Binder design against the Actinomycetes immunity protein Imm1

Target sequence: MWVMHTGTDTVRAPSRDTMFRAIQAATSHGQGEIWLEHRDGPALGIVLGQTRAMVLRLEEAGDAGYHAVDLTAAPIPSDTYTLSNGQVDEYDDRDTVNAHHVLSIVDHFLATGERWTGVVWHNDGEDP

Starting binder sequence: DDLVREVVKEVIKEMKASGDLPADLVISAYEMESVFKTVAARLRAAGKSSREDIRTATRNFLLELVDSGQIDEWNAYNNQ

A model of the two together, with the target as the first chain:
Amino acid sequence: MWVMHTGTDTVRAPSRDTMFRAIQAATSHGQGEIWLEHRDGPALGIVLGQTRAMVLRLEEAGDAGYHAVDLTAAPIPSDTYTLSNGQVDEYDDRDTVNAHHVLSIVDHFLATGERWTGVVWHNDGEDP
Amino acid sequence: DDLVREVVKEVIKEMKASGDLPADLVISAYEMESVFKTVAARLRAAGKSSREDIRTATRNFLLELVDSGQIDEWNAYNNQ
């Protein structure tokens, strides 16, 4: 069973359409933090900026996990990200992806529980 | 960071054992990340970083969530 957190709501057993509409709404607004998690399994966290997104995949709660990276992007931030607690973060562009990849990442994650290979992922549990 | 994550998990375990948190409490990935972020933000604002500072901030925040009823709400959602 999936659970979706949107910062203002927790939706149990959301339909695929409900999850995709929430992602699309956050993308349109250029802000938002969305988490998709399986009760006994992995979780995907997404923080939308204006044009980019920070995406984190965890095997279980509390893990460092993996985050999606854009190796063609600069190690500087060009976007801002508002978390559910109101905190504003800046992530370097290389530690984010273009927001138009988010639906592909989510589609694959919902189907398989795994990281979509259309982007590169960094293991945050290992110090480079 | 790694230290904050480590200490927060330790404090949660201790508070479950002491009865300050429900022994059967399940904390989701979203909820756990929210705890990490809030503790880290409070420490940053206070200019603090020691292990003992992290422990104190974590305990204080979790007790706020107990007092507000948020822990009971998390437990209800996560335990069915």
């Amino acid at each position: 069973m999936w659970v979706m957190h949107t910062g203002t709501d927790t939706v149990r057993a959301p339909s695929r359409d409900t999850m995709f509409r929430a992602i699309q709404a956050a993308t349109s607004h250029g802000q938002g933090e969305i988490w998709l998690e399986h009760r006994d399994g992995p979780a995907l966290g997404i923080v939308l900026g204006q044009t980019r997104a920070m995406v984190l995949r965890l095997e279980e709660a509390g893990d460092a996990g993996y985050h999606a990276v854009d190796l063609t992007a600069a190690p500087i931030p060009s976007d801002t990200y508002t978390l559910s607690n109101g905190q504003v973060d800046e992530y370097d562009d290389r530690d984010t992806v273009n927001a138009h990849h988010v639906l592909s990442i989510v589609d694959h994650f919902l189907a398989t529980g795994e990281r979509w290979t259309g982007v590169v992922w960094h293991n945050d549990g290992e110090d480079p | 960071d790694d230290l904050v994550r480590e200490v927060v998990k330790e404090v949660i375990k201790e508070m479950k054992a002491s009865g300050d948190l429900p022994a059967d409490l399940v904390i989701s990935a979203y909820e756990m990340e929210s705890v990490f972020k809030t503790v880290a933000a409070r420490l940053r604002a206070a200019g603090k970083s020691s292990r003992e500072d992290i422990r104190t901030a974590t305990r204080n925040f979790l007790l706020e969530l107990v007092d507000s009823g948020q822990i009971d709400e998390w437990n209800a959602y996560n335990n069915q």

All structures and outcomes here are computed predictions, and none has been confirmed by experiment.

1. Provided Arg5Thr and Lys37Arg are present, the binder's hold on the target is predicted to loosen sharply. In the starting design, our first baseline, binder Arg5 hydrogen-bonds to the backbone of target Asp63, and binder Lys37 rests against target Leu83. The variant cannot be placed reliably, and either edit could be responsible. Neither is kept.

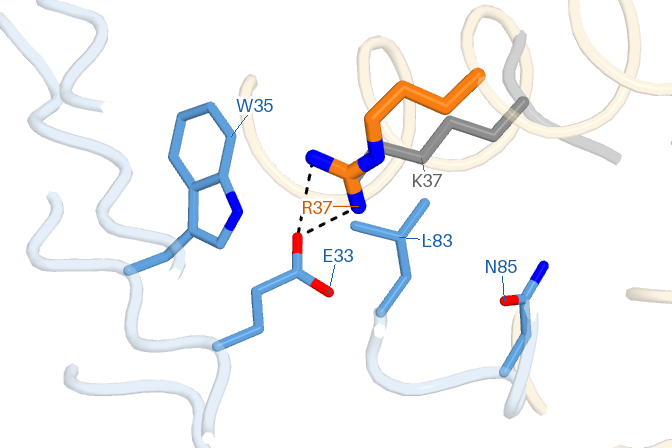
Lys37Arg, with the old side chain gray, the new one orange, and target Glu33, Trp35, Leu83 and Asn85 blue. Each close-up shows one of several predicted models, with close polar atoms joined by dashes; the text goes by what most predictions agree on, which may be fewer bonds.

2. Carrying Asp2Asn, the modelled complex appears far less stable than the baseline. Asp2, in the binder's first helix, has no consistent target contact, and the Asn2 variant finds no convincing binding position, so the contacts don't explain the drop. The edit is set aside.

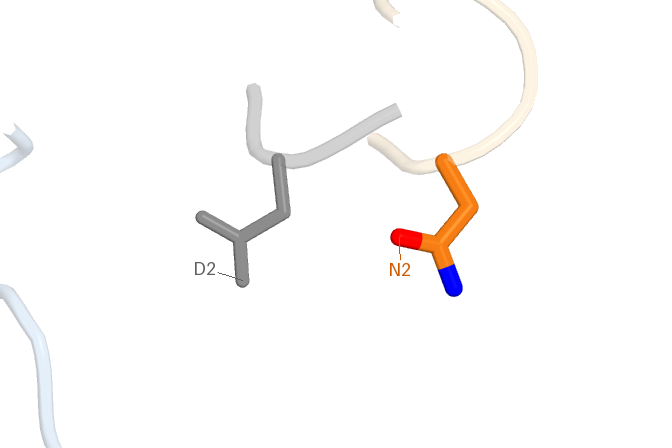
Asp2Asn laid onto the earlier design's pose, with no target residue close enough to draw.

3. Here's what Ala29Ser does to this binder: it leaves predicted affinity about unchanged. Ala29, in the binder's second helix, lies against target Trp35 and Ala61, and its backbone hydrogen-bonds to target Glu37. Serine trades the Trp35 contact for a hydrogen bond to the Ala61 backbone, while binder Glu33 picks up target Leu58. Gains and losses may cancel, and Ala29 stays.

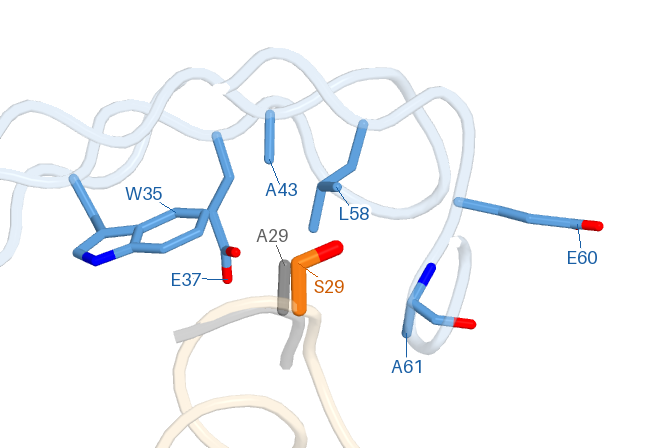
Ala29Ser among target Trp35, Glu37, Leu58 and Ala61.

4. With Glu33Gln and Tyr77Phe present, the binder's hold is expected to tighten. Binder Gln33 sheds a negative charge, stays against target Trp35 and adds target Leu58. Phe77, in the binder's fourth helix, retains the packing and backbone hydrogen bond with target Arg12 and also meets target Val3 and Thr10. Broader packing may outweigh binder Arg5's lost hydrogen bond to target Asp63, though neither edit can be credited alone. Both enter the baseline.

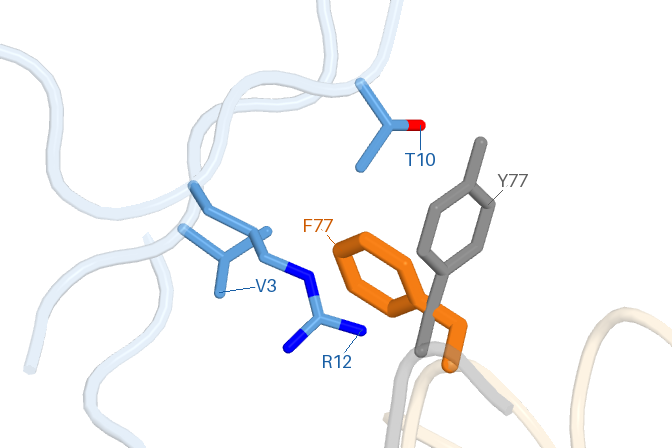
Tyr77Phe beside target Val3, Thr10 and Arg12.

5. Carrying Asp2Asn, the complex is predicted to be more stable than this baseline. Binder Asp2 only grazes target Asp124, whereas Asn2 hydrogen-bonds to the backbone of target Asp127. Binder Lys37 gains a salt bridge to target Asp89, and binder Tyr30 and Gln80 settle against target Ser84 and Arg12, respectively. A neutral amide plausibly suits the target's acidic tail, but step 2 shows that the benefit depends on the rest of the binder. Asn2 is kept.

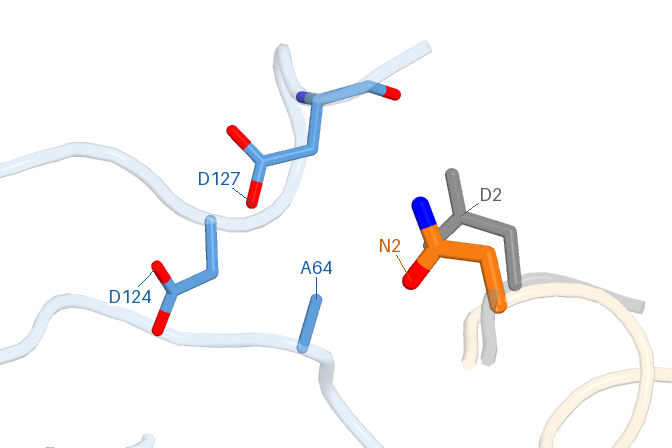
Asp2Asn near target Ala64, Asp124 and Asp127.

6. Here's what Ser34Tyr does: it lowers predicted affinity. Ser34, in the binder's second helix, has no lasting target partner. Tyrosine reaches target Asn85, but binder Asn2 loses its hydrogen bond to target Asp127, which may cost more than the ring gains. The baseline stands.

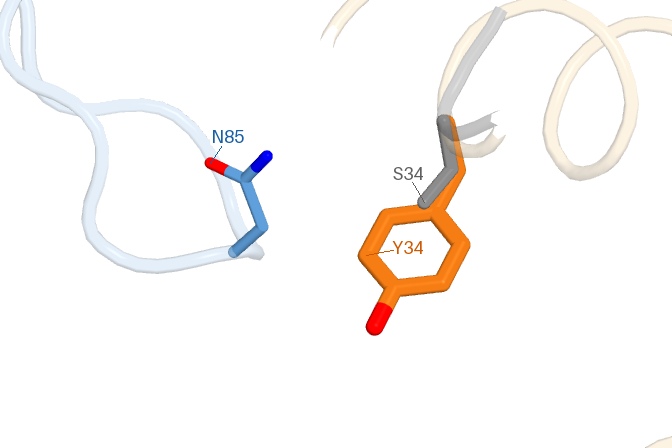
Ser34Tyr next to target Asn85.

7. Once Tyr30Phe and Phe77Asp are present, the modelled hold loosens greatly. Binder Tyr30 had nestled against target His5, Trp35 and Ser84, and binder Phe77 against target Val3, Thr10 and Arg12. The variant has no dependable placement. Swapping a ring for a small acid at 77 seems the harsher change, even near an arginine, but the missing hydroxyl at 30 could matter too. Both edits are dropped.

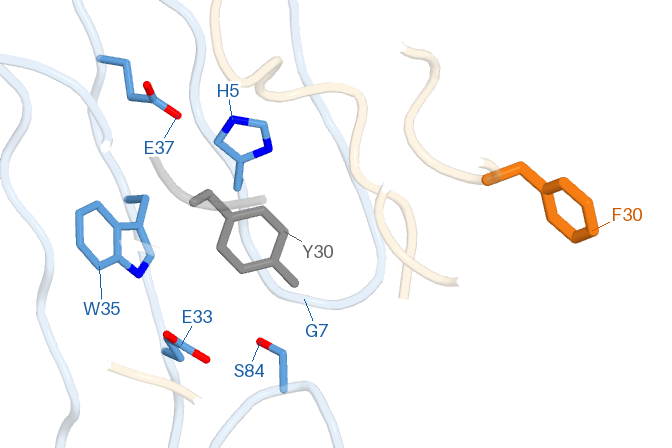
Tyr30Phe laid onto the earlier design's pose, near target His5, Trp35, Glu37 and Ser84.

8. Carrying Ile27Leu and Ser34Tyr, the computed complex appears more stable than the baseline. Binder residue 27, in a loop, only brushes target Ala61 before and after, and binder Tyr34 again meets target Asn85. Binder Met32 replaces binder Phe36 against target Gly62. Only Leu27 separates this variant from step 6, so it helps when Tyr34 is present, perhaps by adjusting how the second helix sits. Both edits are carried forward.

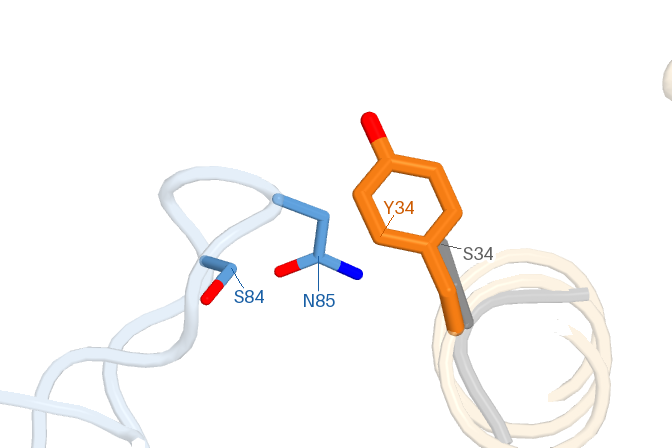
Ser34Tyr alongside target Ser84 and Asn85.

9. Here's what Ala29Asp and Glu31Pro do: they cut predicted affinity steeply. Binder Asp29 adds hydrogen bonds to the backbones of target Ala43 and Ala61, but leaves target Trp35 and brings its negative charge close to target Glu37. Binder Pro31 skims Glu37, where the old glutamate had no regular contact, and binder Asn2 and Arg5 lose contacts. Charge repulsion, a proline-constrained helix or both may be responsible. Neither edit stays.

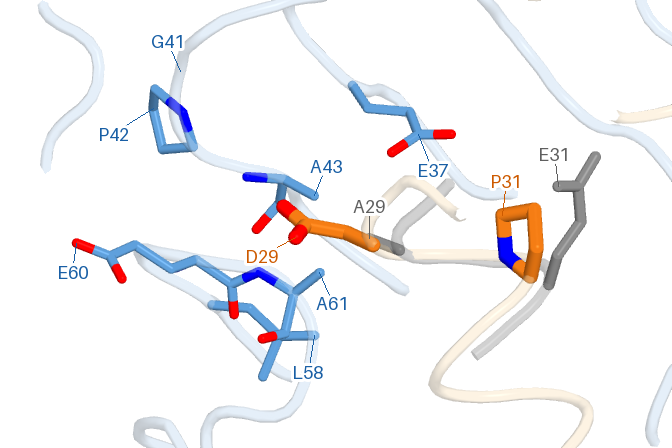
Ala29Asp and Glu31Pro near target Glu37, Ala43, Leu58 and Ala61.

10. Provided Gln33Asp and Ala41Gly are present, the hold is expected to loosen drastically. In the baseline, binder Gln33 leans on target Trp35 and binder Ala41 just reaches target Gln87. No trustworthy complex emerges for the variant. A short acid may suit the tryptophan face poorly, and glycine may weaken the second helix, but this step cannot separate the two. The baseline is unchanged.

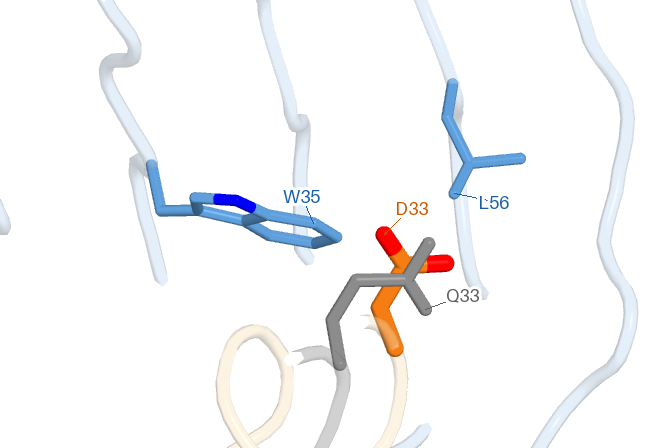
Gln33Asp by target Trp35 and Leu56.

11. Carrying Tyr30Val and Lys37Tyr, the predicted complex looks much less stable than the baseline. Binder Val30 keeps target His5 and Trp35 but exchanges target Ser84 for Glu37. Binder Tyr37 stays on target Leu83 and hydrogen-bonds to target Asp89 and Tyr91, giving up the salt bridge. Binder Arg5 and Lys9 also let go of target Gly62. The new contacts apparently cannot repay these losses, and both edits are discarded.

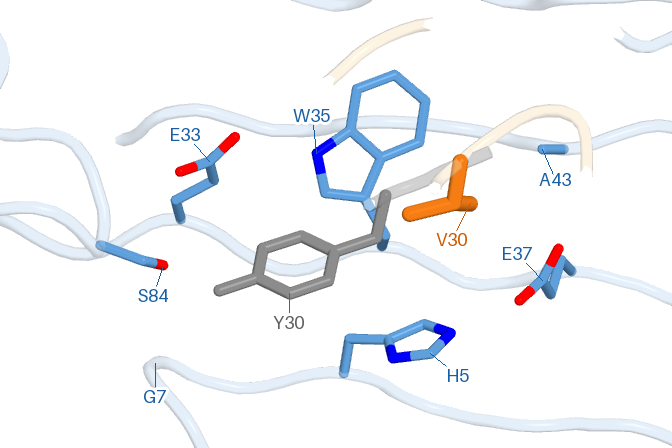
Tyr30Val among target His5, Trp35, Glu37 and Ser84.

12. Here's what Ala41Arg and Gln80Met do: they reduce computed affinity. Binder Arg41 makes fuller contact with target Gln87 than alanine does. At the binder's C-terminus, Met80 still lies against target Arg12 but lacks glutamine's hydrogen bond to it. That loss is a plausible cause, though Arg41 may contribute. Neither is adopted.

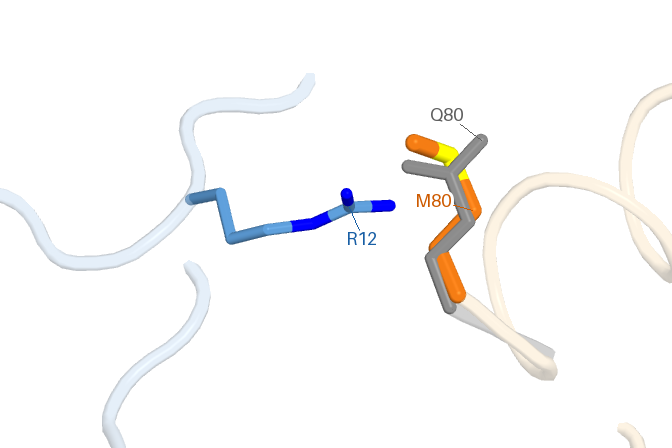
Gln80Met beside target Arg12.

13. With Ala41Gly alone, the binder's hold is predicted to loosen severely. Binder Ala41 hardly contacts target Gln87, yet removing its methyl group leaves no reliable binding arrangement. Glycine's flexibility probably undermines the second helix, which carries much of the interface. This edit could account for step 10 by itself, leaving the effect of Gln33Asp unknown. Ala41 stays.

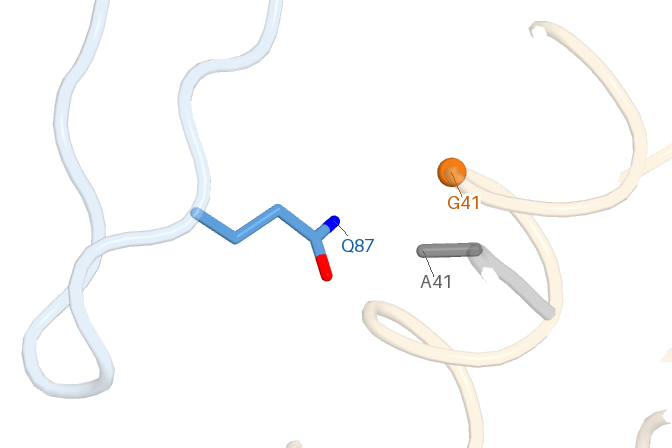
Ala41Gly near target Gln87.

14. Carrying Lys9Arg and Ser28Ala, the modelled complex appears less stable than the baseline. Binder Arg9 reproduces lysine's packing against target Gly62 and the hydrogen bond to its backbone. Binder Ala28 loses serine's hydrogen bond to target Glu37, and binder Lys37 loses its salt bridge. The missing hydroxyl is the likelier cause, although it is not tested alone. Both edits are left out.

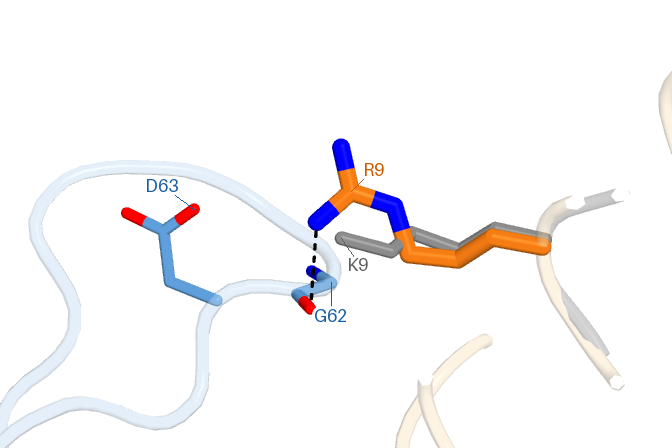
Lys9Arg next to target Gly62 and Asp63.

15. Here's what Asn2Lys and Lys37Leu do: they greatly lower expected affinity. Binder Lys2 gives up asparagine's hydrogen bond, which in this baseline goes to the backbone of target Asp124, and merely grazes target Asp127. Binder Leu37 cannot pair with target Asp89 and scarcely reaches target Leu83 and Gln87. Either lost polar interaction could explain the fall. The baseline remains.

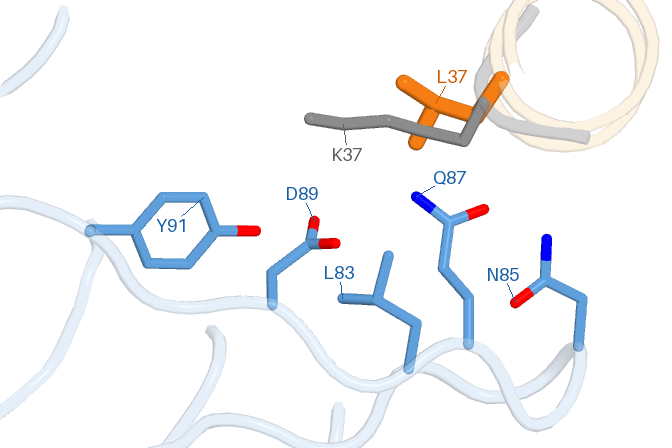
Lys37Leu near target Leu83, Gln87, Asp89 and Tyr91.

16. Provided Leu27Arg and Lys37Tyr are present, the predicted hold loosens sharply. Binder Leu27 lightly touches target Ala61 and binder Lys37 engages target Leu83 and Asp89, but the variant's position is too uncertain to assign contacts. Losing lysine's charge fits steps 11 and 15, though arginine could also disturb the binder's loop. Neither edit is retained.

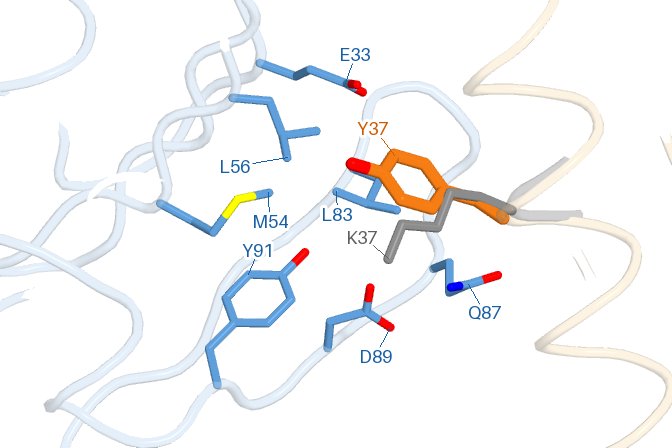
Lys37Tyr among target Leu56, Leu83, Asp89 and Tyr91.

The best design overall comes from step 8. It carries Asp2Asn, Ile27Leu, Glu33Gln, Ser34Tyr and Tyr77Phe, and is predicted to bind far better than the start, with a confidently modelled interface.

Final binder sequence: DNLVREVVKEVIKEMKASGDLPADLVLSAYEMQYVFKTVAARLRAAGKSSREDIRTATRNFLLELVDSGQIDEWNAFNNQ

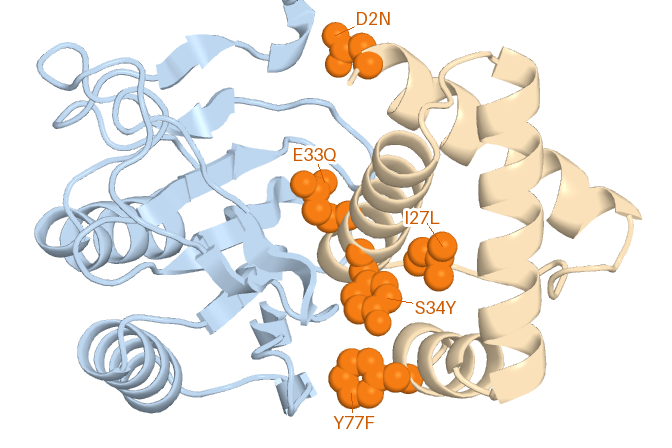
The whole final complex, with the target pale blue, the binder pale orange and side chains that differ from the start as orange spheres.

Against Imm1, the predictions favor an interface centered on the binder's second helix. Around target Trp35, that means a small uncharged residue at binder position 29, tyrosine at 30 and neutral glutamine at 33, with binder Ser28 offering a hydroxyl to target Glu37. Binder Tyr34 and Thr38 meet target Asn85, though the tyrosine is favored only alongside binder Leu27. Binder Lys37 supplies both packing against target Leu83 and a charge for target Asp89. Every replacement, even arginine, fares poorly, although each comes with a second edit.

At the edges, the predictions favor binder Phe77 over target Val3, Thr10 and Arg12, and binder Gln80's amide beside Arg12. On the first helix, they favor long basic side chains at binder 5 and 9 along the target's Gly62 loop and, once Gln33 and Phe77 are in place, neutral Asn2 by the target's acidic tail. They argue most directly against glycine at binder 41 and, less certainly because the edits are paired, against acids at binder 29 or 77, proline at 31, and giving up hydrogen bonds at 28 or 80.